The target is a putative L-shaped tail fiber protein from Prokaryotic dsDNA virus sp.

Target sequence: MSAGYYHFIIEQGATFRHTLTLKDSAGSLVNLTGYTGAEMDLRKNQDDSSEVLTLTTGNSRITLGGSAGTVILEISATDTASLTVGDGVYDLELTDANSKIYRIMEGTYSVRGNTSR

Starting nanobody, numbered sequentially rather than by an antibody scheme: QVQLQESGGGLVQAGGSLRLSCAASGRTSNITIRAWFRQTPGKEREFVAAIVREGGFLLYADSVKGRLTISRGNAKNTVSLQMNVLKPDDTAVYYCAAVSRDGSKRSAYWGQGTQVTVSS

Modelled complex:
């Protein structure tokens, strides 16, 4: 049994959008302004060398909210329509100004077929 | 080999507060993430909050920020979820979870869940 601690549902043909708020251990919002990027890789299996889809700040599928501490994940309806129905795994990583990489979330996802097809 | 036990659930009036706790036992040294999820009947399990060992980050779903606060508990290997200004929509079974890593291998562990019911 694959064990993920967070499971995303992606509906084919619908916009996928998920917003997370990051705080430090003292409970203060993390200012993400200095962070140089973020990446979330979707894969069928954890050890696969090829991603099903990559979300990055560079491809506008991840938006960092600066002083608000938000991480917005978004996949367009066009892109979700092209995903194959099935399950997979993901990691979400942030890169700070010193190039240190933090894995802040991981888990599984399911792509569900749309009912209008 | 991690066991998780939630406590602190119950019935509370709207506007009230509850504090949930989750104690971890077993091989806890490899735990990289401690988290809370919730589930209402007929819906998918929803992420609530997490403590991330790497970097010390706290992560919150946007729908709960400002009202629900994850923290380390007073007892060793315990995390807590402080729930304030509760609404009927917060009614759910709350699960704690832990992720451990051993090299490239990941294992997820879940508690049995504790019911939170917000009335009126």
């Amino acid at each position: 049994m694959s064990a993920g601690y967070y499971h995303f549902i992606i509906e084919q043909g619908a916009t996928f959008r998920h917003t997370l708020t990051l705080k430090d251990s003292a409970g203060s919002l993390v200012n993400l302004t200095g962070y140089t990027g973020a990446e979330m890789d979707l894969r069928k299996n954890q050890d696969d060398s090829s991603e099903v889809l990559t979300l990055t700040t560079g491809n506008s599928r991840i938006t960092l909210g600066g002083s608000a501490g938000t991480v917005i994940l978004e996949i367009s309806a066009t892109d979700t329509a092209s995903l194959t129905v099935g399950d997979g795994v993901y990691d979400l990583e942030l890169t700070d100004a010193n190039s240190k990489i933090y894995r802040i979330m991981e888990g599984t996802y399911s792509v569900r077929g749309n009912t209008s097809r | 080999q991690v066991q998780l036990q939630e406590s602190g659930g119950g019935l509370v009036q709207a506007g009230g507060s509850l504090r949930l706790s989750c104690a971890a036992s077993g091989r806890t040294s490899n735990i990289t993430i401690r988290a809370w999820f919730r589930q209402t009947p007929g819906k998918e399990r929803e992420f609530v909050a997490a403590i991330v060992r790497e970097g010390g980050f706290l992560l919150y779903a946007d729908s709960v920020k400002g009202r629900l606060t994850i923290s380390r508990g007073n007892a060793k290997n315990t995390v807590s979820l402080q729930m304030n200004v509760l609404k009927p929509d917060d009614t759910a079974v709350y699960y704690c979870a832990a992720v451990s890593r051993d090299g490239s291998k990941r294992s997820a562990y879940w508690g049995q869940g504790t019911q939170v019911t917000v009335s009126s």

All structures and binding effects here are inferred by computation, not observed in experiments.

Round 1 tries E54I in CDR2 with V99L/A108D in CDR3, and it scores below the starting nanobody. The substitutions trade an acid for a hydrophobe, enlarge a valine and add a new acid. Neither design settles into a reliable binding mode, so there are no contacts to explain the drop. The start remains the parent sequence.

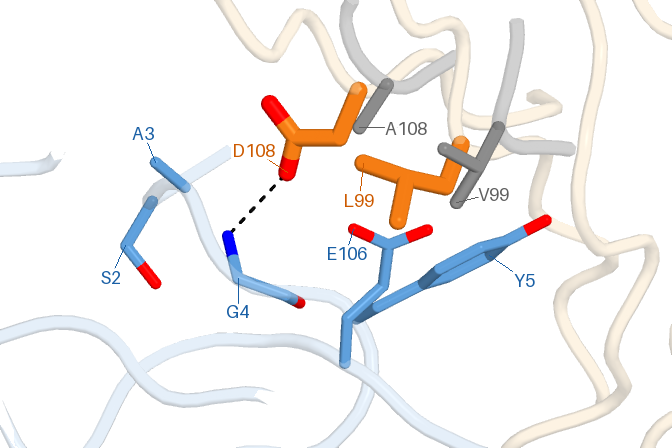
A108D and V99L with target S2, A3, G4, Y5 and E106; in the close-ups, old side chains are gray, new ones orange and target residues blue. Dashes in these pictures mark polar contacts in a single prediction; the text follows the consensus of the predictions, so the two can differ.

In round 2, E54I/A108D is also predicted to impair binding. Its placement on the target is again uncertain. The drop evidently does not require V99L, but the other two substitutions cannot be separated.

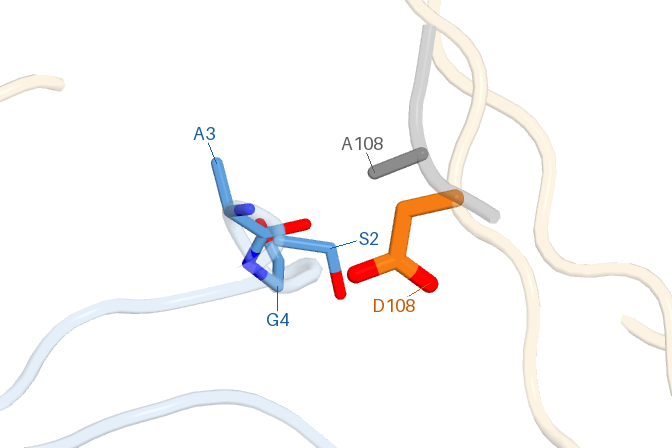
A108D with target S2, A3 and G4.

Round 3 puts V52L/E54R/G56P into CDR2 and is computed to be unfavorable. It adds bulk at 52, reverses the charge at 54 and stiffens the backbone at 56. No dependable interface emerges, leaving the cause open.

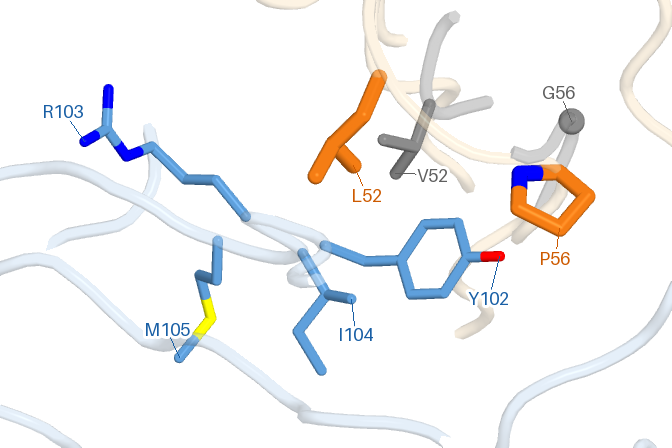
V52L and G56P with target Y102, R103, I104 and M105.

V52W/L58Y/S107K, in round 4, is expected to hurt. Two aromatics in CDR2 and a lysine in CDR3 offer more surface for contact, yet the model still cannot place the nanobody with confidence.

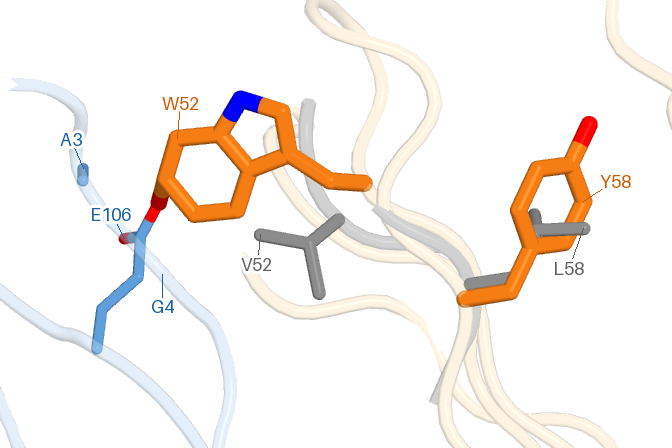
L58Y and V52W with target A3, G4 and E106, the old binder overlaid on the new pose.

Round 5 changes all three CDRs with S29D/E54P/K105L and scores below the parent sequence. The nanobody becomes more negative and gains a proline in CDR2, but its docking stays too uncertain to explain the result. The starting sequence is kept.

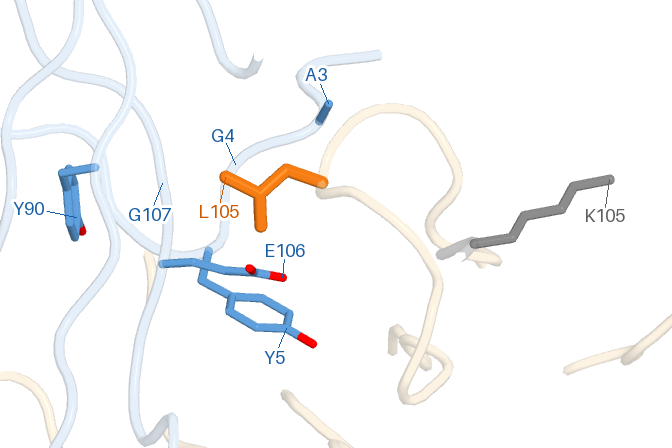
K105L with target A3, G4, Y5, Y90 and E106, the old binder overlaid on the new pose.

Round 6 makes E54S/L58Y/L59I in CDR2 and is predicted to improve binding. A well-defined complex now appears. Binder Y58 forms a backbone-to-backbone hydrogen bond with target K23 and rests against target K23, D24 and S25. Binder I59 meets target L20, L22 and I104, a hydrophobic patch suited to an aliphatic side chain. The small S54 only grazes target I101, Y102 and R103.

The gain belongs to the three substitutions together, since none is tested alone here. This variant becomes the parent sequence.

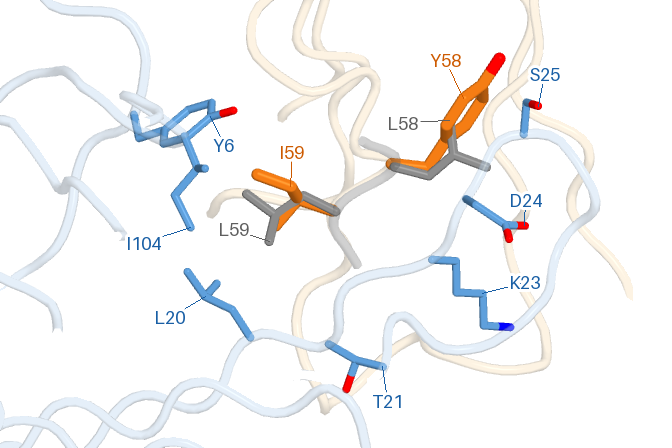
L58Y and L59I with target L20, T21, K23, D24, S25 and I104.

Round 7, F57Y/A97L/V99P, scores far below the new parent sequence, and the defined binding mode is lost. In the parent, CDR2 residue F57 lies against target L22, V30, Y102 and I104, where an added hydroxyl might be buried without a partner. In CDR3, V99 touches target Y5, and proline could distort that loop. Binder A97 has no consistent target contact, though a leucine there could crowd the nanobody itself. Any of these may contribute.

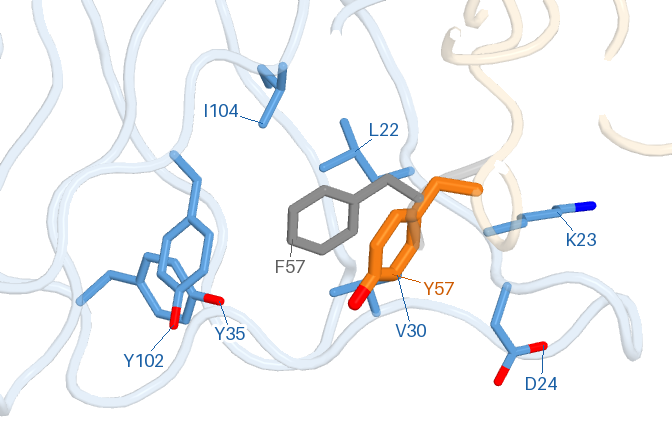
F57Y with target L22, V30, Y35, Y102 and I104.

For round 8, F57Y/S104K/R106Y is computed to be unfavorable. Besides altering F57 again, it removes the salt bridge from CDR3 residue R106 to target E106, which a neutral tyrosine cannot make. Binder S104 only brushes target Q46 in the parent, so it has less to lose. The variant has no reliable placement and is dropped.

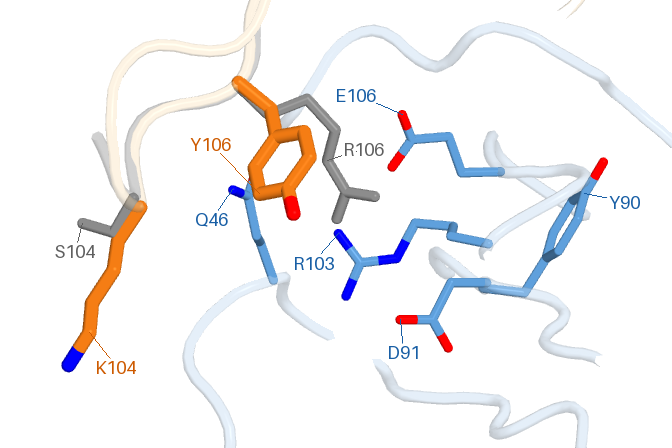
R106Y and S104K with target Q46, Y90, R103 and E106, the variant overlaid on the parent's pose.

Round 9 tests I33L alone in CDR1, and it scores about level with the parent sequence. The isoleucine touches target Y5 and E106, while the leucine keeps only Y5. Moving the side-chain branch appears to cost little in this setting, but it brings no gain, and I33 stays.

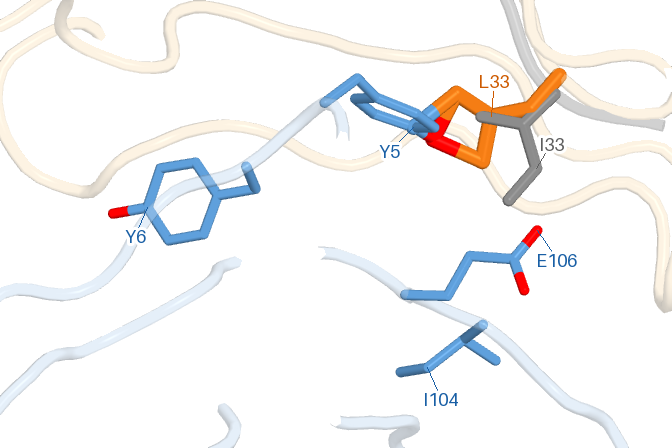
I33L with target Y5, Y6, I104 and E106.

F57W/Y58N/R106H is expected to hurt badly in round 10. Tryptophan may be too large for the hydrophobic site that holds binder F57, asparagine offers less surface to target K23 through S25, and a mostly neutral histidine is a poor salt-bridge partner for target E106. With the complex no longer well defined, these remain possible reasons only.

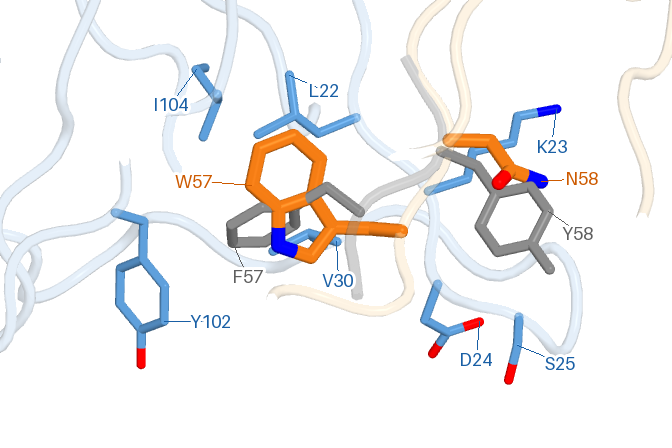
F57W and Y58N with target L22, K23, D24, V30, Y102 and I104, the variant overlaid on the parent's pose.

Round 11 pairs F57M/Y58W and is predicted to impair binding severely. Both new side chains are hydrophobic, yet the nanobody loses its settled position, which suggests that shape matters here too. Methionine replaces the flat ring against target L22, V30, Y102 and I104 with a flexible chain, while tryptophan adds bulk beside target K23 through S25.

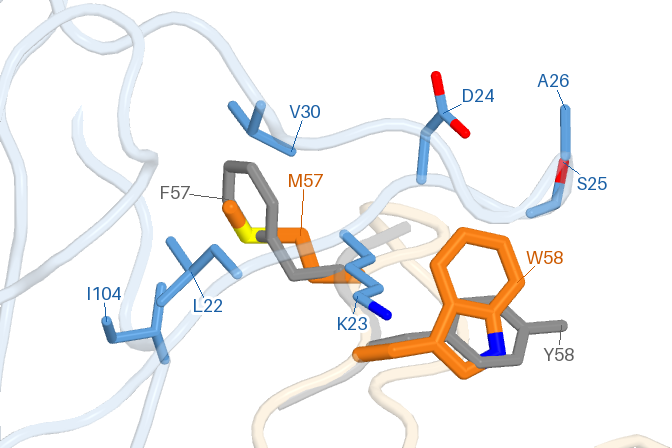
F57M and Y58W with target L22, K23, D24, S25, V30 and I104, the variant overlaid on the parent's pose.

In round 12, I33L/S54I/F57Y scores far below the parent sequence and gives no trustworthy complex. I33L alone is neutral on this parent, so suspicion falls on CDR2. Isoleucine at 54 could crowd target I101 through R103, which serine scarcely reaches, and F57Y again brings a hydroxyl to a largely nonpolar site.

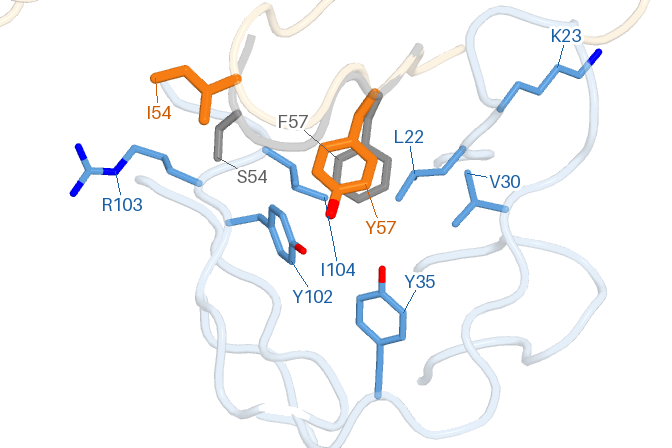
F57Y and S54I with target L22, V30, Y102, R103 and I104, the variant overlaid on the parent's pose.

Round 13 tries S54R/Y58L/I59L, which is computed to be strongly unfavorable. The leucines restore the starting residues at binder positions that contact target K23 through S25 and the L20, L22 and I104 patch. The arginine puts a long, positive side chain near target R103, where crowding or repulsion is plausible. The docking becomes uncertain, and this round alone cannot assign the cause.

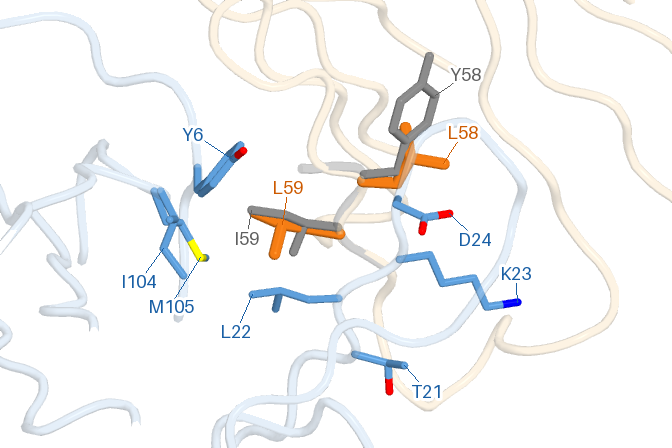
I59L and Y58L with target T21, L22, K23, D24, I104 and M105, the variant overlaid on the parent's pose.

With V52P/G55S/Y58W, round 14 is predicted to impair binding sharply. In the parent, binder V52 leans on target I104 and G55 just reaches target Y102. Introducing proline and removing glycine both restrict the backbone and could reshape CDR2, while Y58W adds bulk beside target K23. No clear binding mode survives, so the round 6 design remains the parent sequence.

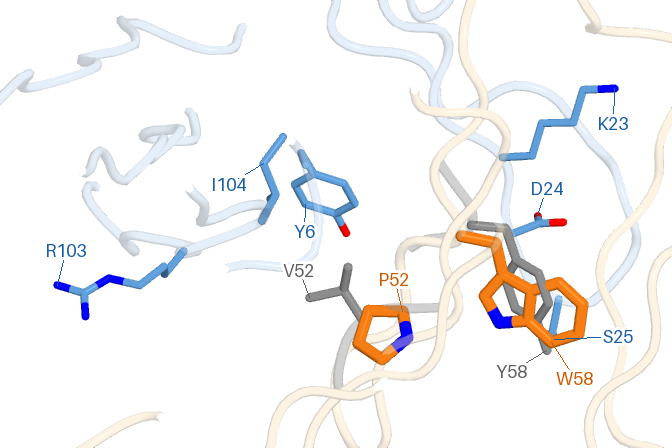
Y58W and V52P with target K23, D24, S25, R103 and I104.

Round 15 makes the single CDR3 substitution A108E, and it scores above the parent sequence. The alanine simply touches target A3. The glutamate contacts target G4 and hydrogen-bonds to its backbone, so a longer side chain that accepts hydrogen bonds probably helps hold the target's N-terminal segment.

The earlier A108D says little by comparison, because it came with other substitutions in a nanobody with no defined placement. A108E is carried forward.

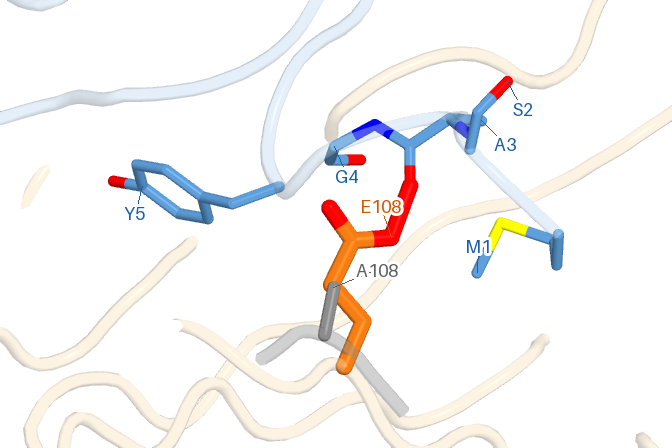
A108E with target M1, S2, A3, G4 and Y5.

In round 16, Y58L/I59L is expected to help. Binder L58 gives up the contact with target S25 but still touches target K23 and D24. It also keeps the backbone hydrogen bond to K23, which needs no particular side chain. Binder L59 retains target L20, L22 and I104 and adds M105, perhaps covering that patch more fully. Elsewhere, binder E108 gains contact with target Y5 and a hydrogen bond to its backbone, and framework W110 meets Y5 as binder F47 leaves it.

The same pair appeared in round 13, which points to S54R as the problem there, although that variant also lacked E108. The new parent sequence differs from the start only by E54S/A108E.

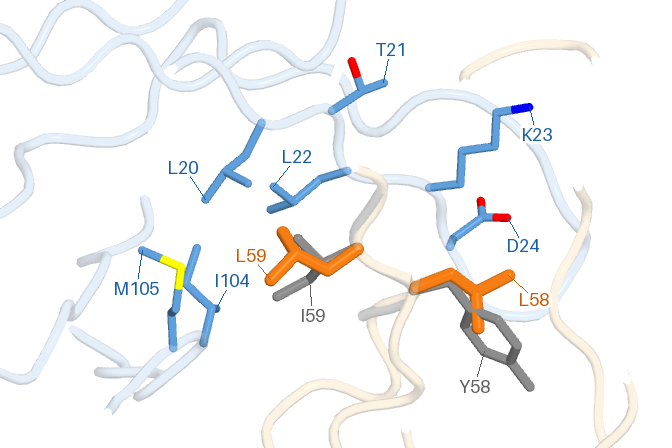
I59L and Y58L with target L20, L22, K23, D24, I104 and M105.

Round 17, I33L/A35K/L59I, scores far below this parent sequence. In the parent, CDR1 residues I33 and A35 both touch target Y5, I33 also meets target E106, and L59 covers the hydrophobic patch. The variant changes all of these at once, including a long, charged lysine in place of a methyl group. It yields no dependable structure to show which substitution matters.

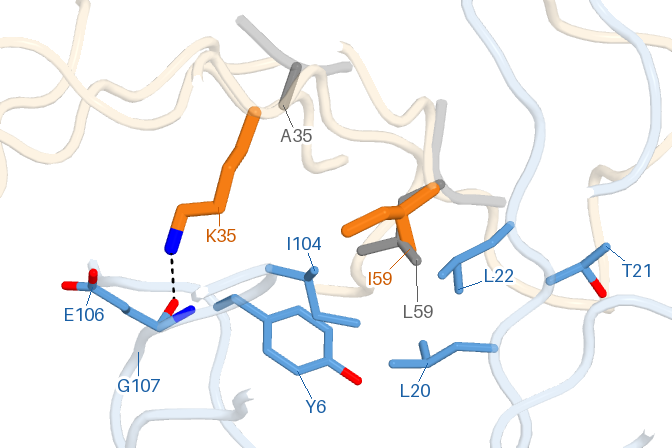
L59I and A35K with target Y6, L20, L22, I104 and E106.

Round 18 takes I33L by itself, and it is computed to be strongly unfavorable. The leucine leaves target Y5 and E106 for M105. Binder T32 gains a hydrogen bond to target E106 and V99 gains contact with it. However, binder A35 loses target Y5, while E108 loses both its contact with target G4 and its hydrogen bond to the Y5 backbone.

This substitution was neutral in round 9. A plausible reading is that it now disturbs a hold on the target's N-terminus that the earlier parent lacked. I33 is retained.

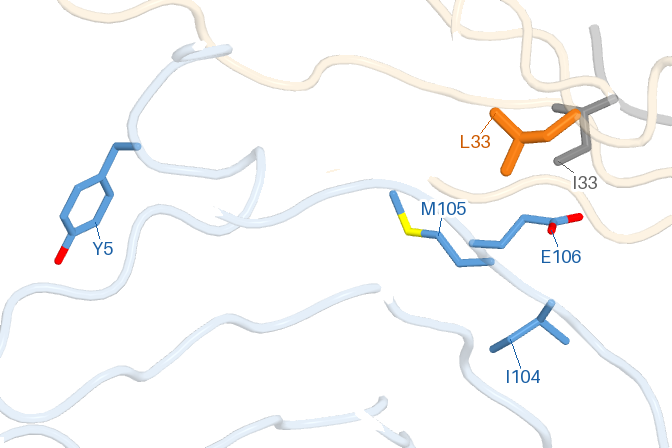
I33L with target Y5, I104, M105 and E106.

In round 19, T32Q/A35K/L59I is predicted to improve binding. In CDR1, K35 reaches target M105 and hydrogen-bonds to the backbone of target E106, where the alanine touched target Y5. Lysine suits this arrangement, with a nonpolar stem for packing and an amine for a backbone carbonyl. Binder I59 contacts the same residues as L59, and position 32 has no consistent target contact before or after.

Around them, binder I33 shifts from target Y5 to M105, F37 moves from target Y6 to H7, F47 loses target Y6, and R45 picks up target Y5. K35 offers the most visible explanation, but it is not isolated. Since A35K/L59I also appears in round 17, I33L is the likely culprit there, in agreement with round 18. All three substitutions are kept.

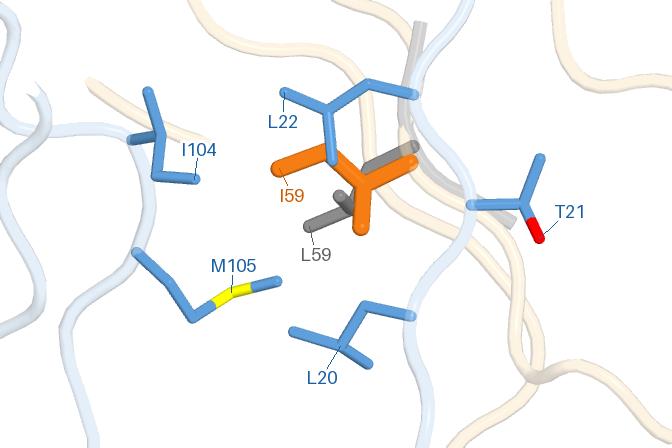
L59I with target L20, T21, L22, I104 and M105.

The round 19 design is the best overall. It carries T32Q/A35K/E54S/L59I/A108E, scores far above the start and has a confidently modelled interface.

Final sequence: QVQLQESGGGLVQAGGSLRLSCAASGRTSNIQIRKWFRQTPGKEREFVAAIVRSGGFLIYADSVKGRLTISRGNAKNTVSLQMNVLKPDDTAVYYCAAVSRDGSKRSEYWGQGTQVTVSS

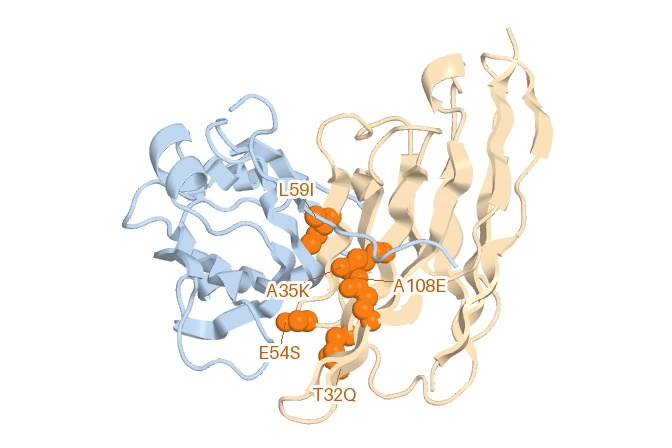
The whole final complex, with the target in pale blue, the binder in pale orange and the side chains that differ from the start as orange spheres.

The predictions favor a binder that covers the hydrophobic surface formed by target L20, L22, V30, Y102, I104 and M105. In this nanobody, that means phenylalanine at 57 and isoleucine or leucine at 59, supported by F47, A50 and V52. Next to them, binder L58, Y60 and D62 pair their backbones with target K23, T21 and T19, like one strand joining another. Position 58 accommodates leucine or tyrosine.

Around target E106, the predictions favor positive side chains. Binder R101 and R106 form salt bridges with it, although R101 also sits near the like-charged target R103. K35 bonds to the E106 backbone, and I33 fits against target M105 and E106. The framework adds R45 and W110 on target Y5, F37 and F47 on target H7, and a salt bridge from E44 to target R112.

Serine at binder 54 and glutamate at 108 belong to the favored sequence, but neither is among the main contacts of the final model. E108 helps when introduced, so its value may depend on how the target's N-terminus lies.

The clearest substitution to avoid is I33L, which is neutral in one background and very costly in another. Variants that replace F57 or R106, put tryptophan at 58, place isoleucine or arginine at 54, or add proline to CDR2 or CDR3 also score lower. Those changes always come with others, so the evidence against each one is weaker.